A binder for this site has to cover greasy side chains that lie among charged groups and exposed backbone, so each of its positions must balance nonpolar contact against polar pairing. The target is an antitoxin Xre/MbcA/ParS-like toxin-binding domain-containing protein from Pseudomonas. Every structure and every effect on binding described here comes from computer prediction, with nothing measured.

Target sequence: MISENRATYCVPHDPARPLLLLFGDNLKPPINDAFELHSLMEKGFPSERVIAFVQSCSEFRDHQVFSRIIGLSDRTLQRRIKNPEPLTAEQTNGAWRLASVLSRAEEVLGERKRALNWMTTPAMGLEGRVPLELLTTQMGFELVEDFLTRMDYGVYS

Starting design, a 63-residue minibinder: SVKEIIKKYFKKLRKAIKEYKKNGYDPKIFKLIIDFADILLFFFKENYNEDDFKELEKLLKEL

The two are predicted to dock like this:
């Protein structure tokens, strides 16, 4: 019998949602293609926007997000608060991963606060690991993204 | 609404359990079952309903 193979239907990854978390209304002109996003990330995200974003998420307070995920030591963080400048490409990648995961978790769980709580709580679908703590590496980010992507899947044979 | 999201994941969970048994207990489908159960349990933390929790328990016992 030929199984009805419901092709994995992934909602297209929309870069506008993570950018909205990071920049709000301040990103002009809007970025709507991947090469423009690449160029922005190569130049580096404005430190003040990333700092404001992370600080707006009080649920992250005990998880050392600036040092472990963004790659800003306490000293460098204070310097960037005093004298804002673009982050490095590596730090920008960390910020992008964080915003991407939060954005997708919001879609899955229906609201920001629930998504933030999920990110800071051990997840059974991630072998009891805290999703936020997996974002310290690219592989860990991919594990979290794969979990969230599977929530959009229908069951297939 | 939260109730509609919960209903959606219960539907996905029921379908995944059915396909799991139909397809020889495929580990890939089992992982989906765990993922859907995990999301439902997370919703129950703020939206506890005894009937929903009993339904989840019932479905997992069918494995």
């Amino acid at each position: 019998m030929i199984s009805e193979n419901r092709a994995t239907y992934c909602v297209p990854h929309d870069p506008a949602r993570p950018l909205l978390l990071l920049f709000g209304d301040n990103l002009k002109p809007p970025i709507n293609d991947a090469f423009e996003l690449h160029s922005l990330m190569e130049k580096g995200f404005p430190s003040e926007r990333v700092i404001a974003f992370v600080q707006s998420c009080s649920e992250f307070r005990d998880h050392q997000v600036f040092s472990r995920i963004i790659g800003l030591s306490d000293r460098t963080l204070q310097r960037r608060i005093k004298n804002p400048e673009p982050l490095t490409a590596e730090q920008t990648n960390g910020a992008w991963r964080l915003a991407s995961v939060l954005s997708r978790a919001e879609e899955v769980l229906g609201e920001r606060k629930r998504a933030l709580n999920w990110m800071t709580t051990p997840a059974m679908g991630l072998e009891g690991r805290v999703p936020l703590e997996l974002l310290t590496t690219q592989m860990g980010f991919e594990l979290v993204e794969d979990f969230l992507t599977r929530m959009d899947y229908g069951v297939y044979s | 609404s939260v109730k509609e999201i919960i209903k959606k994941y219960f539907k996905k969970l029921r379908k995944a359990i059915k396909e799991y048994k139909k397809n020889g207990y495929d580990p890939k489908i089992f992982k989906l079952i765990i993922d859907f159960a995990d999301i439902l349990l997370f919703f129950f933390k703020e939206n506890y309903n005894e009937d929903d929790f009993k339904e989840l328990e019932k479905l997992l016992k069918e494995l």

Each round changes the binder and compares it with the baseline, the best design so far.

## Round 1: position 45

What does p.Lys45Asn do to a helix 2 lysine that only grazes the target's Thr121?

Predicted affinity holds about level, and the baseline stays. Asn45 has no lasting target contact, which suggests that the lysine's contributes little.

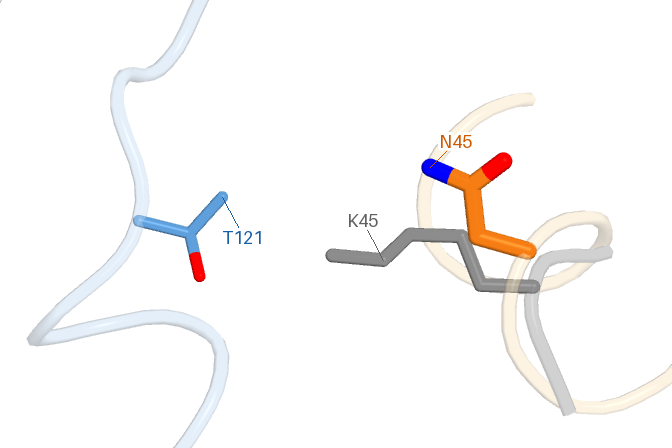
Close-up of p.Lys45Asn with target Thr121; in the close-ups, the old side chain is gray, the new one orange and target residues blue. These views use one predicted model apiece and draw its polar contacts as dashes; the description keeps to bonds found in a majority of the models.

## Round 2: positions 36 and 39

In helix 2, Phe36 rests on the target's Met151, and Ile39 on its Leu109, Phe147 and Met151. How does p.Phe36Tyr with p.Ile39Glu fare?

Predicted affinity falls steeply, and the pair is dropped. The variant cannot be placed reliably. Burying a hydroxyl and a charge among nonpolar residues is probably costly, though their shares cannot be separated.

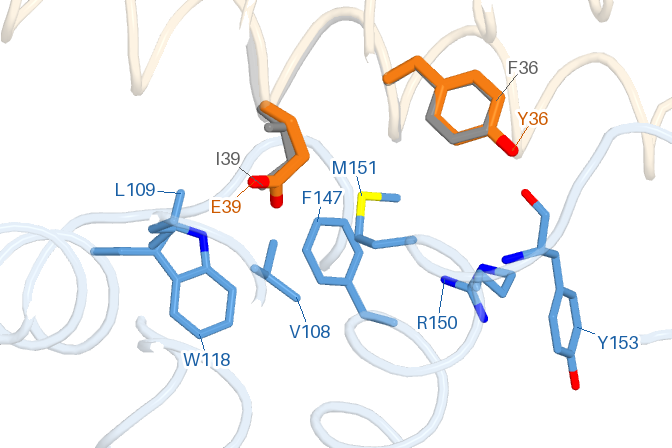
p.Ile39Glu and p.Phe36Tyr, laid onto the earlier pose, with target Leu109, Phe147 and Met151.

## Round 3: positions 34 and 46

Helix 2's Ile34 skims the target's Met124, while Glu46 hydrogen-bonds to its Asn117 and lies near its like-charged Glu111. What follows from p.Ile34Glu with p.Glu46Arg?

Predicted affinity hardly moves, so the baseline stands. Glu34 makes no persistent contact, and Arg46 only brushes target Asn117 and Thr121. Relief from repulsion may offset the lost hydrogen bond.

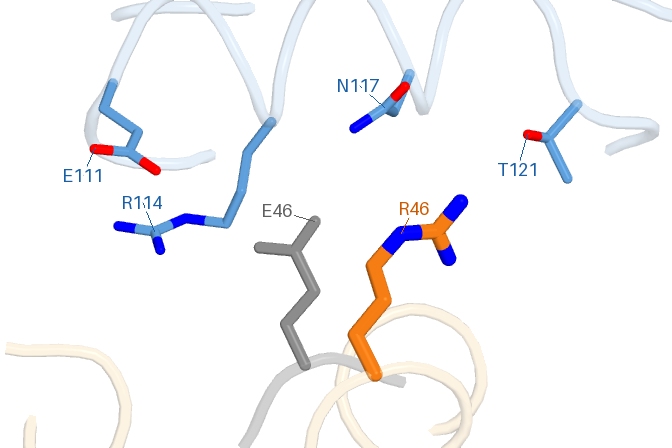
p.Glu46Arg with target Glu111, Arg114, Asn117 and Thr121.

## Round 4: position 9

Tyr9, in helix 1, lies against the target's Met151. What is the effect of p.Tyr9Glu?

Predicted affinity falls, and Tyr9 stays. The variant's binding position is uncertain, but a carboxylate is likely a poor substitute for a ring beside methionine.

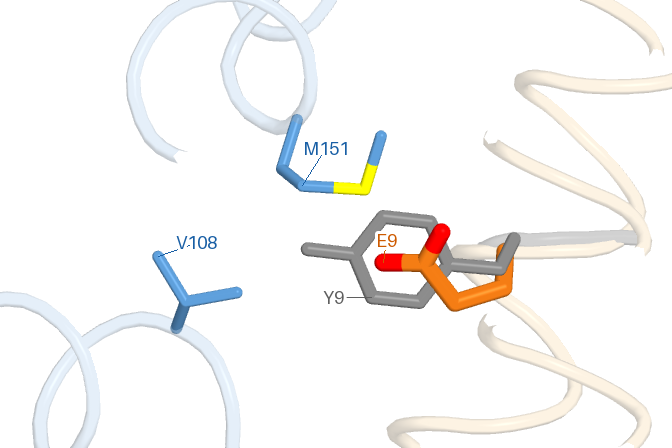
p.Tyr9Glu with target Val108 and Met151.

## Round 5: positions 32 and 38

In helix 2, Leu32 leans on the target's Arg150. Asp38 touches its Met124 and hydrogen-bonds to the backbone there and at Gly125. What comes of p.Leu32Ala with p.Asp38Glu?

The pair is set aside because predicted affinity falls. No dependable arrangement emerges. Alanine may offer too little surface, or glutamate may be too long to fit beside the target's loop.

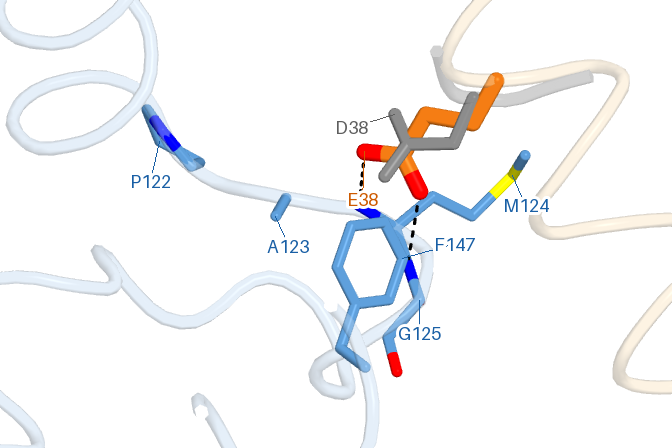
p.Asp38Glu with target Met124, Gly125 and Phe147.

## Round 6: positions 38 and 42

Asp38 meets that same loop, and helix 2's Phe42 nestles among the target's Leu109, Arg114, Asn117 and Trp118. How do p.Asp38Asn and p.Phe42Met perform together?

Again predicted affinity falls, leaving the baseline as it is. The complex is too uncertain to show contacts. Flexible methionine may fill the ring's space poorly, but the asparagine could also be responsible.

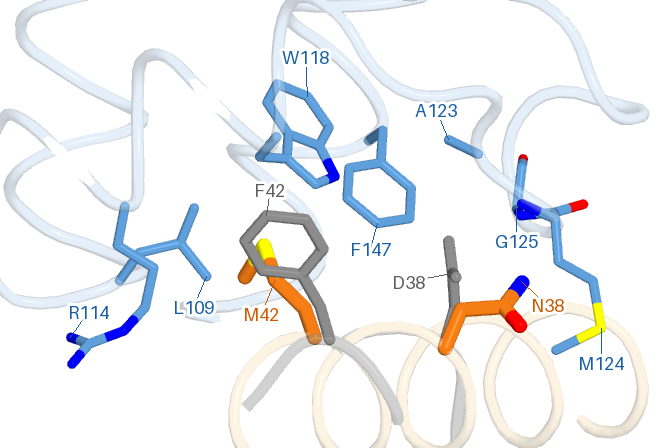
p.Phe42Met and p.Asp38Asn, laid onto the earlier pose, with target Leu109, Arg114, Trp118, Met124 and Gly125.

## Round 7: position 39

What happens when p.Ile39Tyr replaces the isoleucine lodged against the target's Leu109, Phe147 and Met151?

Predicted affinity falls, so Ile39 remains. With no trustworthy placement to inspect, the likely reason is that this patch needs a compact, wholly nonpolar side chain.

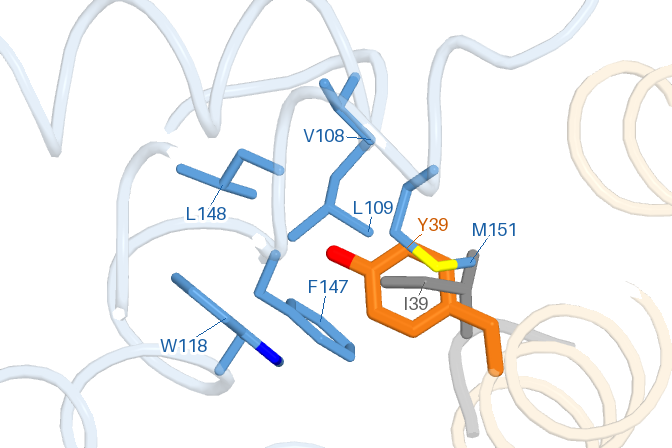
p.Ile39Tyr with target Leu109, Trp118, Phe147 and Met151.

## Round 8: position 16

Ala16, in helix 1, just reaches the target's Val155. What does p.Ala16Val bring?

Predicted affinity rises, and this variant becomes the baseline. Val16 sits against the target's Tyr153, which the binder's Leu32 now also touches. The added methyl groups probably help form a nonpolar cradle for that ring.

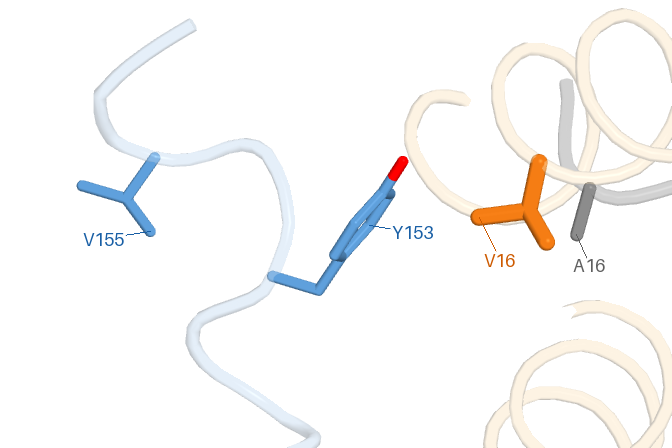
p.Ala16Val with target Tyr153 and Val155.

## Round 9: position 46

In the new baseline, Glu46 forms a salt bridge with the target's Arg114. How does p.Glu46Arg do alone?

This time predicted affinity falls, and Glu46 is retained. Arg46 lies against target Asn117 but cannot pair with another arginine. The baseline in round 3 had no such bridge to lose, which may explain the difference.

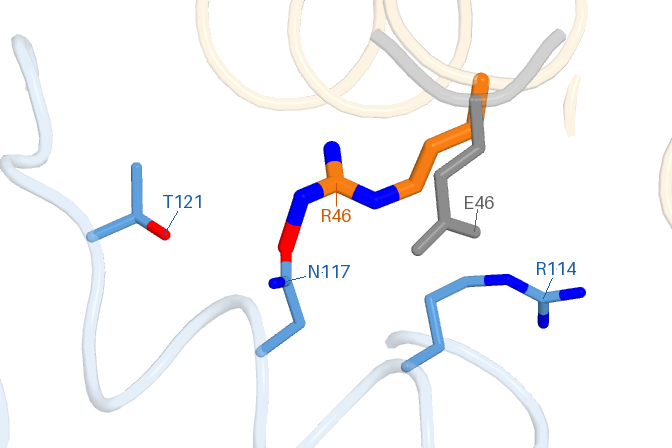
p.Glu46Arg with target Arg114, Asn117 and Thr121.

## Round 10: positions 25 and 38

Tyr25, in a binder loop, has no regular target contact, whereas Asp38 hydrogen-bonds to the backbone of the target's Met124 and Gly125. Where do p.Tyr25Gly and p.Asp38Ser lead?

Predicted affinity rises, and both changes are carried forward. Gly25 stays clear of the target. Ser38 touches target Met124 without the old hydrogen bonds, and the binder's Leu41 joins it there, while its Lys31 loses a bond to the target's Gly125 backbone. Serine, smaller than aspartate, glutamate or asparagine, may allow a closer approach, though glycine could be helping the binder's loop turn.

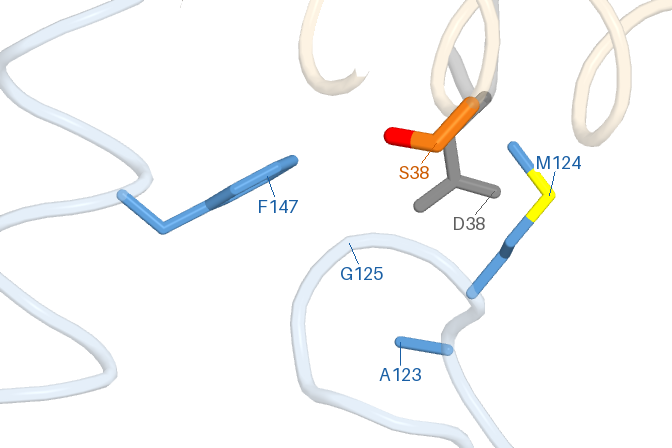
p.Asp38Ser with target Met124, Gly125 and Phe147.

## Round 11: position 36

Phe36 still rests on the target's Met151. What does p.Phe36Tyr do by itself?

There is a large fall in predicted affinity, and Phe36 stays. Tyr36 keeps that contact and hydrogen-bonds to the target's Arg150 backbone. However, the binder's Lys12 and Val16 lose hold of target Tyr153, and its Lys31 no longer rests on target Arg150. Accommodating the hydroxyl seems to disturb more than the new bond repays.

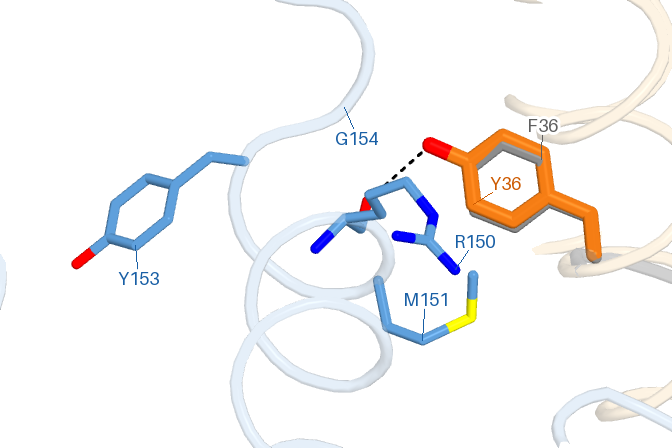
p.Phe36Tyr with target Arg150, Met151 and Tyr153.

## Round 12: position 35

Asp35, in helix 2, forms a salt bridge with the target's Arg150 and presses on its Phe147 and Met151. What results from p.Asp35Ala?

Predicted affinity rises, making this the new baseline. Ala35 fits against target Phe147 and Arg150, and the binder's Ser38 now reaches that phenylalanine too. Stripping water from a carboxylate beside nonpolar residues probably costs more than the bridge returns. Alanine also favors helices.

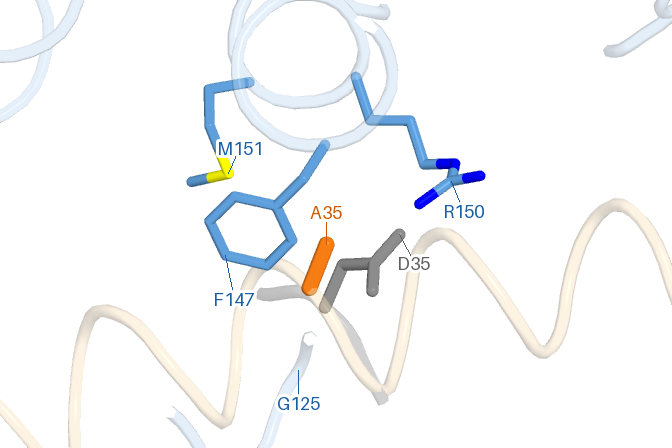
p.Asp35Ala with target Phe147, Arg150 and Met151.

## Round 13: position 39

Ile39 now touches the target's Val108 as well as its Leu109, Phe147 and Met151. How does p.Ile39Trp compare?

Predicted affinity falls sharply, and the change is discarded. The binder finds no convincing position. Tryptophan, like tyrosine, is probably too bulky for this spot.

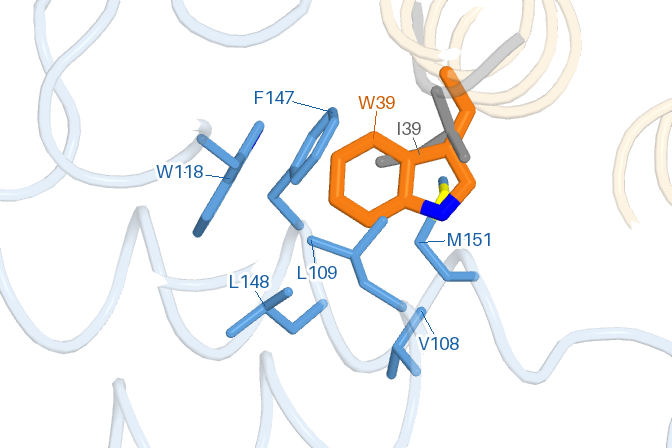
p.Ile39Trp with target Val108, Leu109, Phe147 and Met151.

## Round 14: positions 36 and 45

With Phe36 on the target's Met151 and Lys45 at the fringe of its Thr121, what do p.Phe36Tyr and p.Lys45Arg yield?

Neither is kept, as predicted affinity falls. Tyr36 again bonds to the target's Arg150 backbone, Arg45 merely grazes target Thr121 and Pro122, and the binder's Tyr9 loses a hydrogen bond to the target's Val108 backbone. Round 11 makes the new tyrosine the likelier cause.

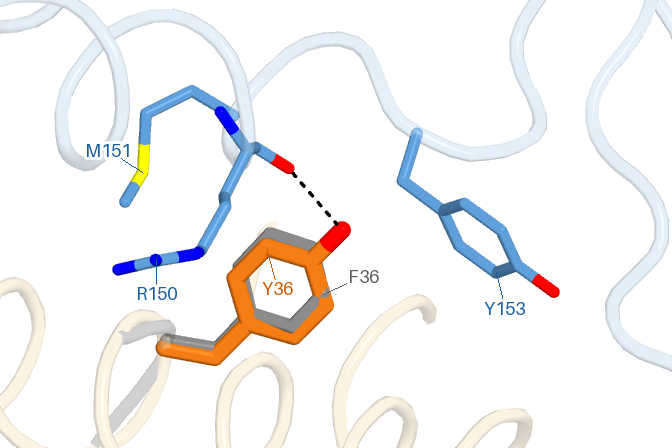
p.Phe36Tyr with target Arg150, Met151 and Tyr153.

## Round 15: positions 32 and 41

Leu32 lies against the target's Arg150 and Tyr153, and helix 2's Leu41 against its Met124. What is the outcome of p.Leu32Trp with p.Leu41Ile?

Predicted affinity falls, and both leucines stay. Each new residue keeps the old partners, so the contacts do not explain the loss, and neither change can be singled out.

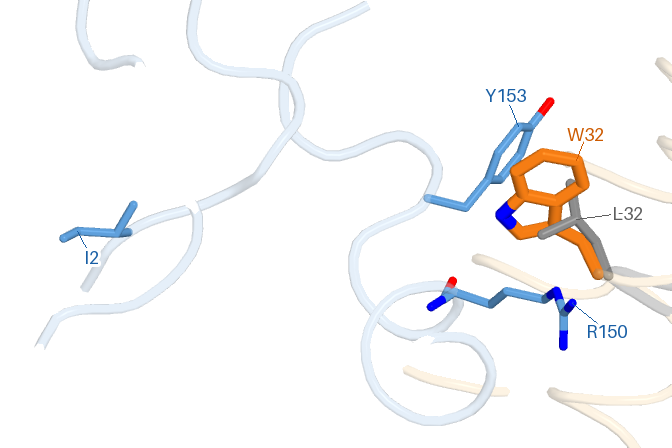
p.Leu32Trp with target Arg150 and Tyr153.

## Round 16: position 32

How does p.Leu32Lys affect the leucine's perch on the target's Arg150 and Tyr153?

Predicted affinity falls a long way, so the baseline is unchanged. Lys32 still touches target Arg150 but loses Tyr153, and the binder's Lys12 loses its bond to that tyrosine's backbone. A positive charge beside arginine, with less cover for the ring, is the probable cause.

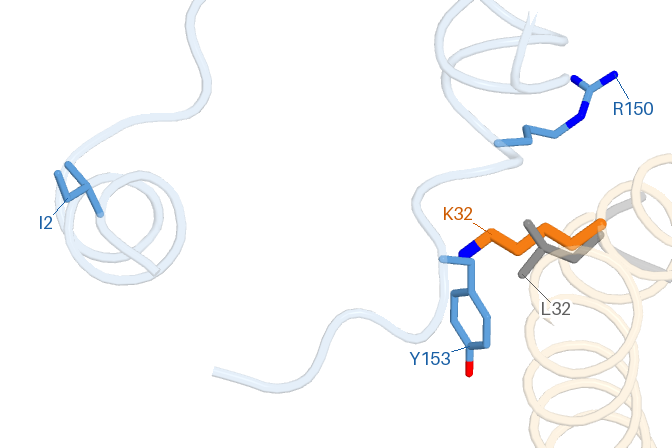
p.Leu32Lys with target Arg150 and Tyr153.

## Round 17: position 32

Starting again from Leu32 on the target's Arg150 and Tyr153, what does p.Leu32Ile do?

Predicted affinity rises, and Ile32 enters the baseline. It keeps both partners. The binder's Tyr9, Phe36 and Ile39 gain packing against the target's Val108, Tyr153 and Trp118 respectively, although its Lys12 loses a bond to the target's Met151 backbone. Branching nearer the main chain may seat the helix more snugly without altering size or polarity.

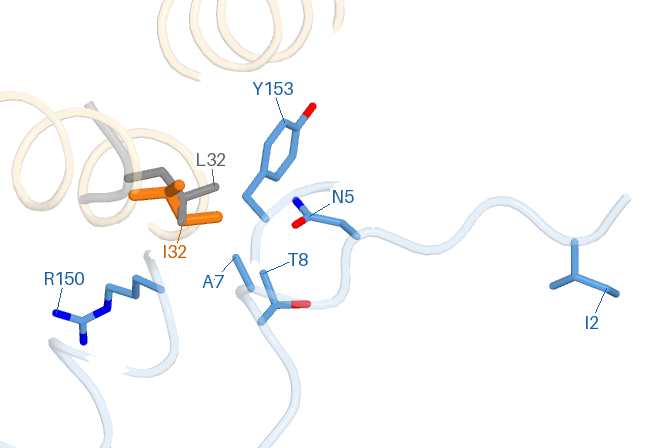
p.Leu32Ile with target Arg150 and Tyr153.

## Round 18: position 31

Lys31, in helix 2, lies along the target's Arg150 despite their like charges. What about p.Lys31Arg?

Predicted affinity is essentially unchanged, and Lys31 stays. Arg31 preserves both the contact and the repulsion, probably making it an even trade. The binder's Lys12 switches its backbone bond from target Tyr153 to Met151.

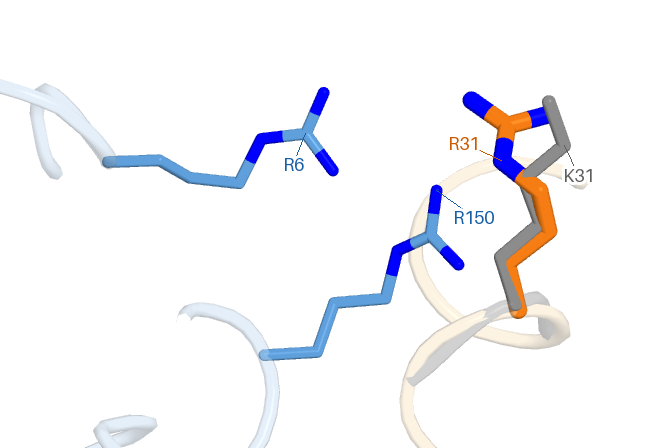
p.Lys31Arg with target Arg6 and Arg150.

## The resulting design

The best design comes from round 17 and carries p.Ala16Val, p.Tyr25Gly, p.Leu32Ile, p.Asp35Ala and p.Asp38Ser. Its predicted affinity is far above that of the start, and its interface is modelled with confidence.

Its sequence: SVKEIIKKYFKKLRKVIKEYKKNGGDPKIFKIIIAFASILLFFFKENYNEDDFKELEKLLKEL

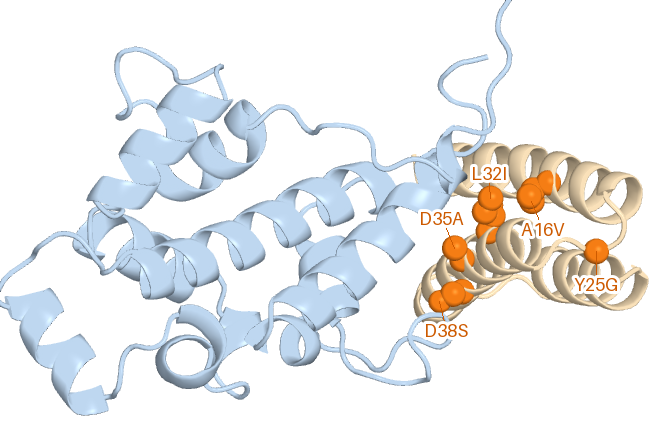
The whole final complex, with the target pale blue, the binder pale orange and side chains that differ from the start as orange spheres.

## What this target wants

The predictions favor a largely nonpolar face on the binder's helix 2. At its center, compact Ile39 meets the target's Val108, Leu109, Trp118, Phe147 and Met151. The binder's Phe42 and Phe43 cover target Leu109 and Arg114, though neither is tested alone. Its Val16, Ile32 and Phe36 gather around target Tyr153, and its Tyr9 covers target Val108 and Met151.

Small side chains are preferred facing the target's Phe147: alanine at binder position 35 and, less certainly, serine at 38. At the rim, the predictions favor glutamate at binder position 46, opposite target Arg114, while 45 appears tolerant.

They weigh against large rings at binder position 39, a hydroxyl on the ring at 36, glutamate at 9 and lysine at 32. On this surface, an extra hydrogen bond or salt bridge appears worthwhile only if the nonpolar packing around it survives.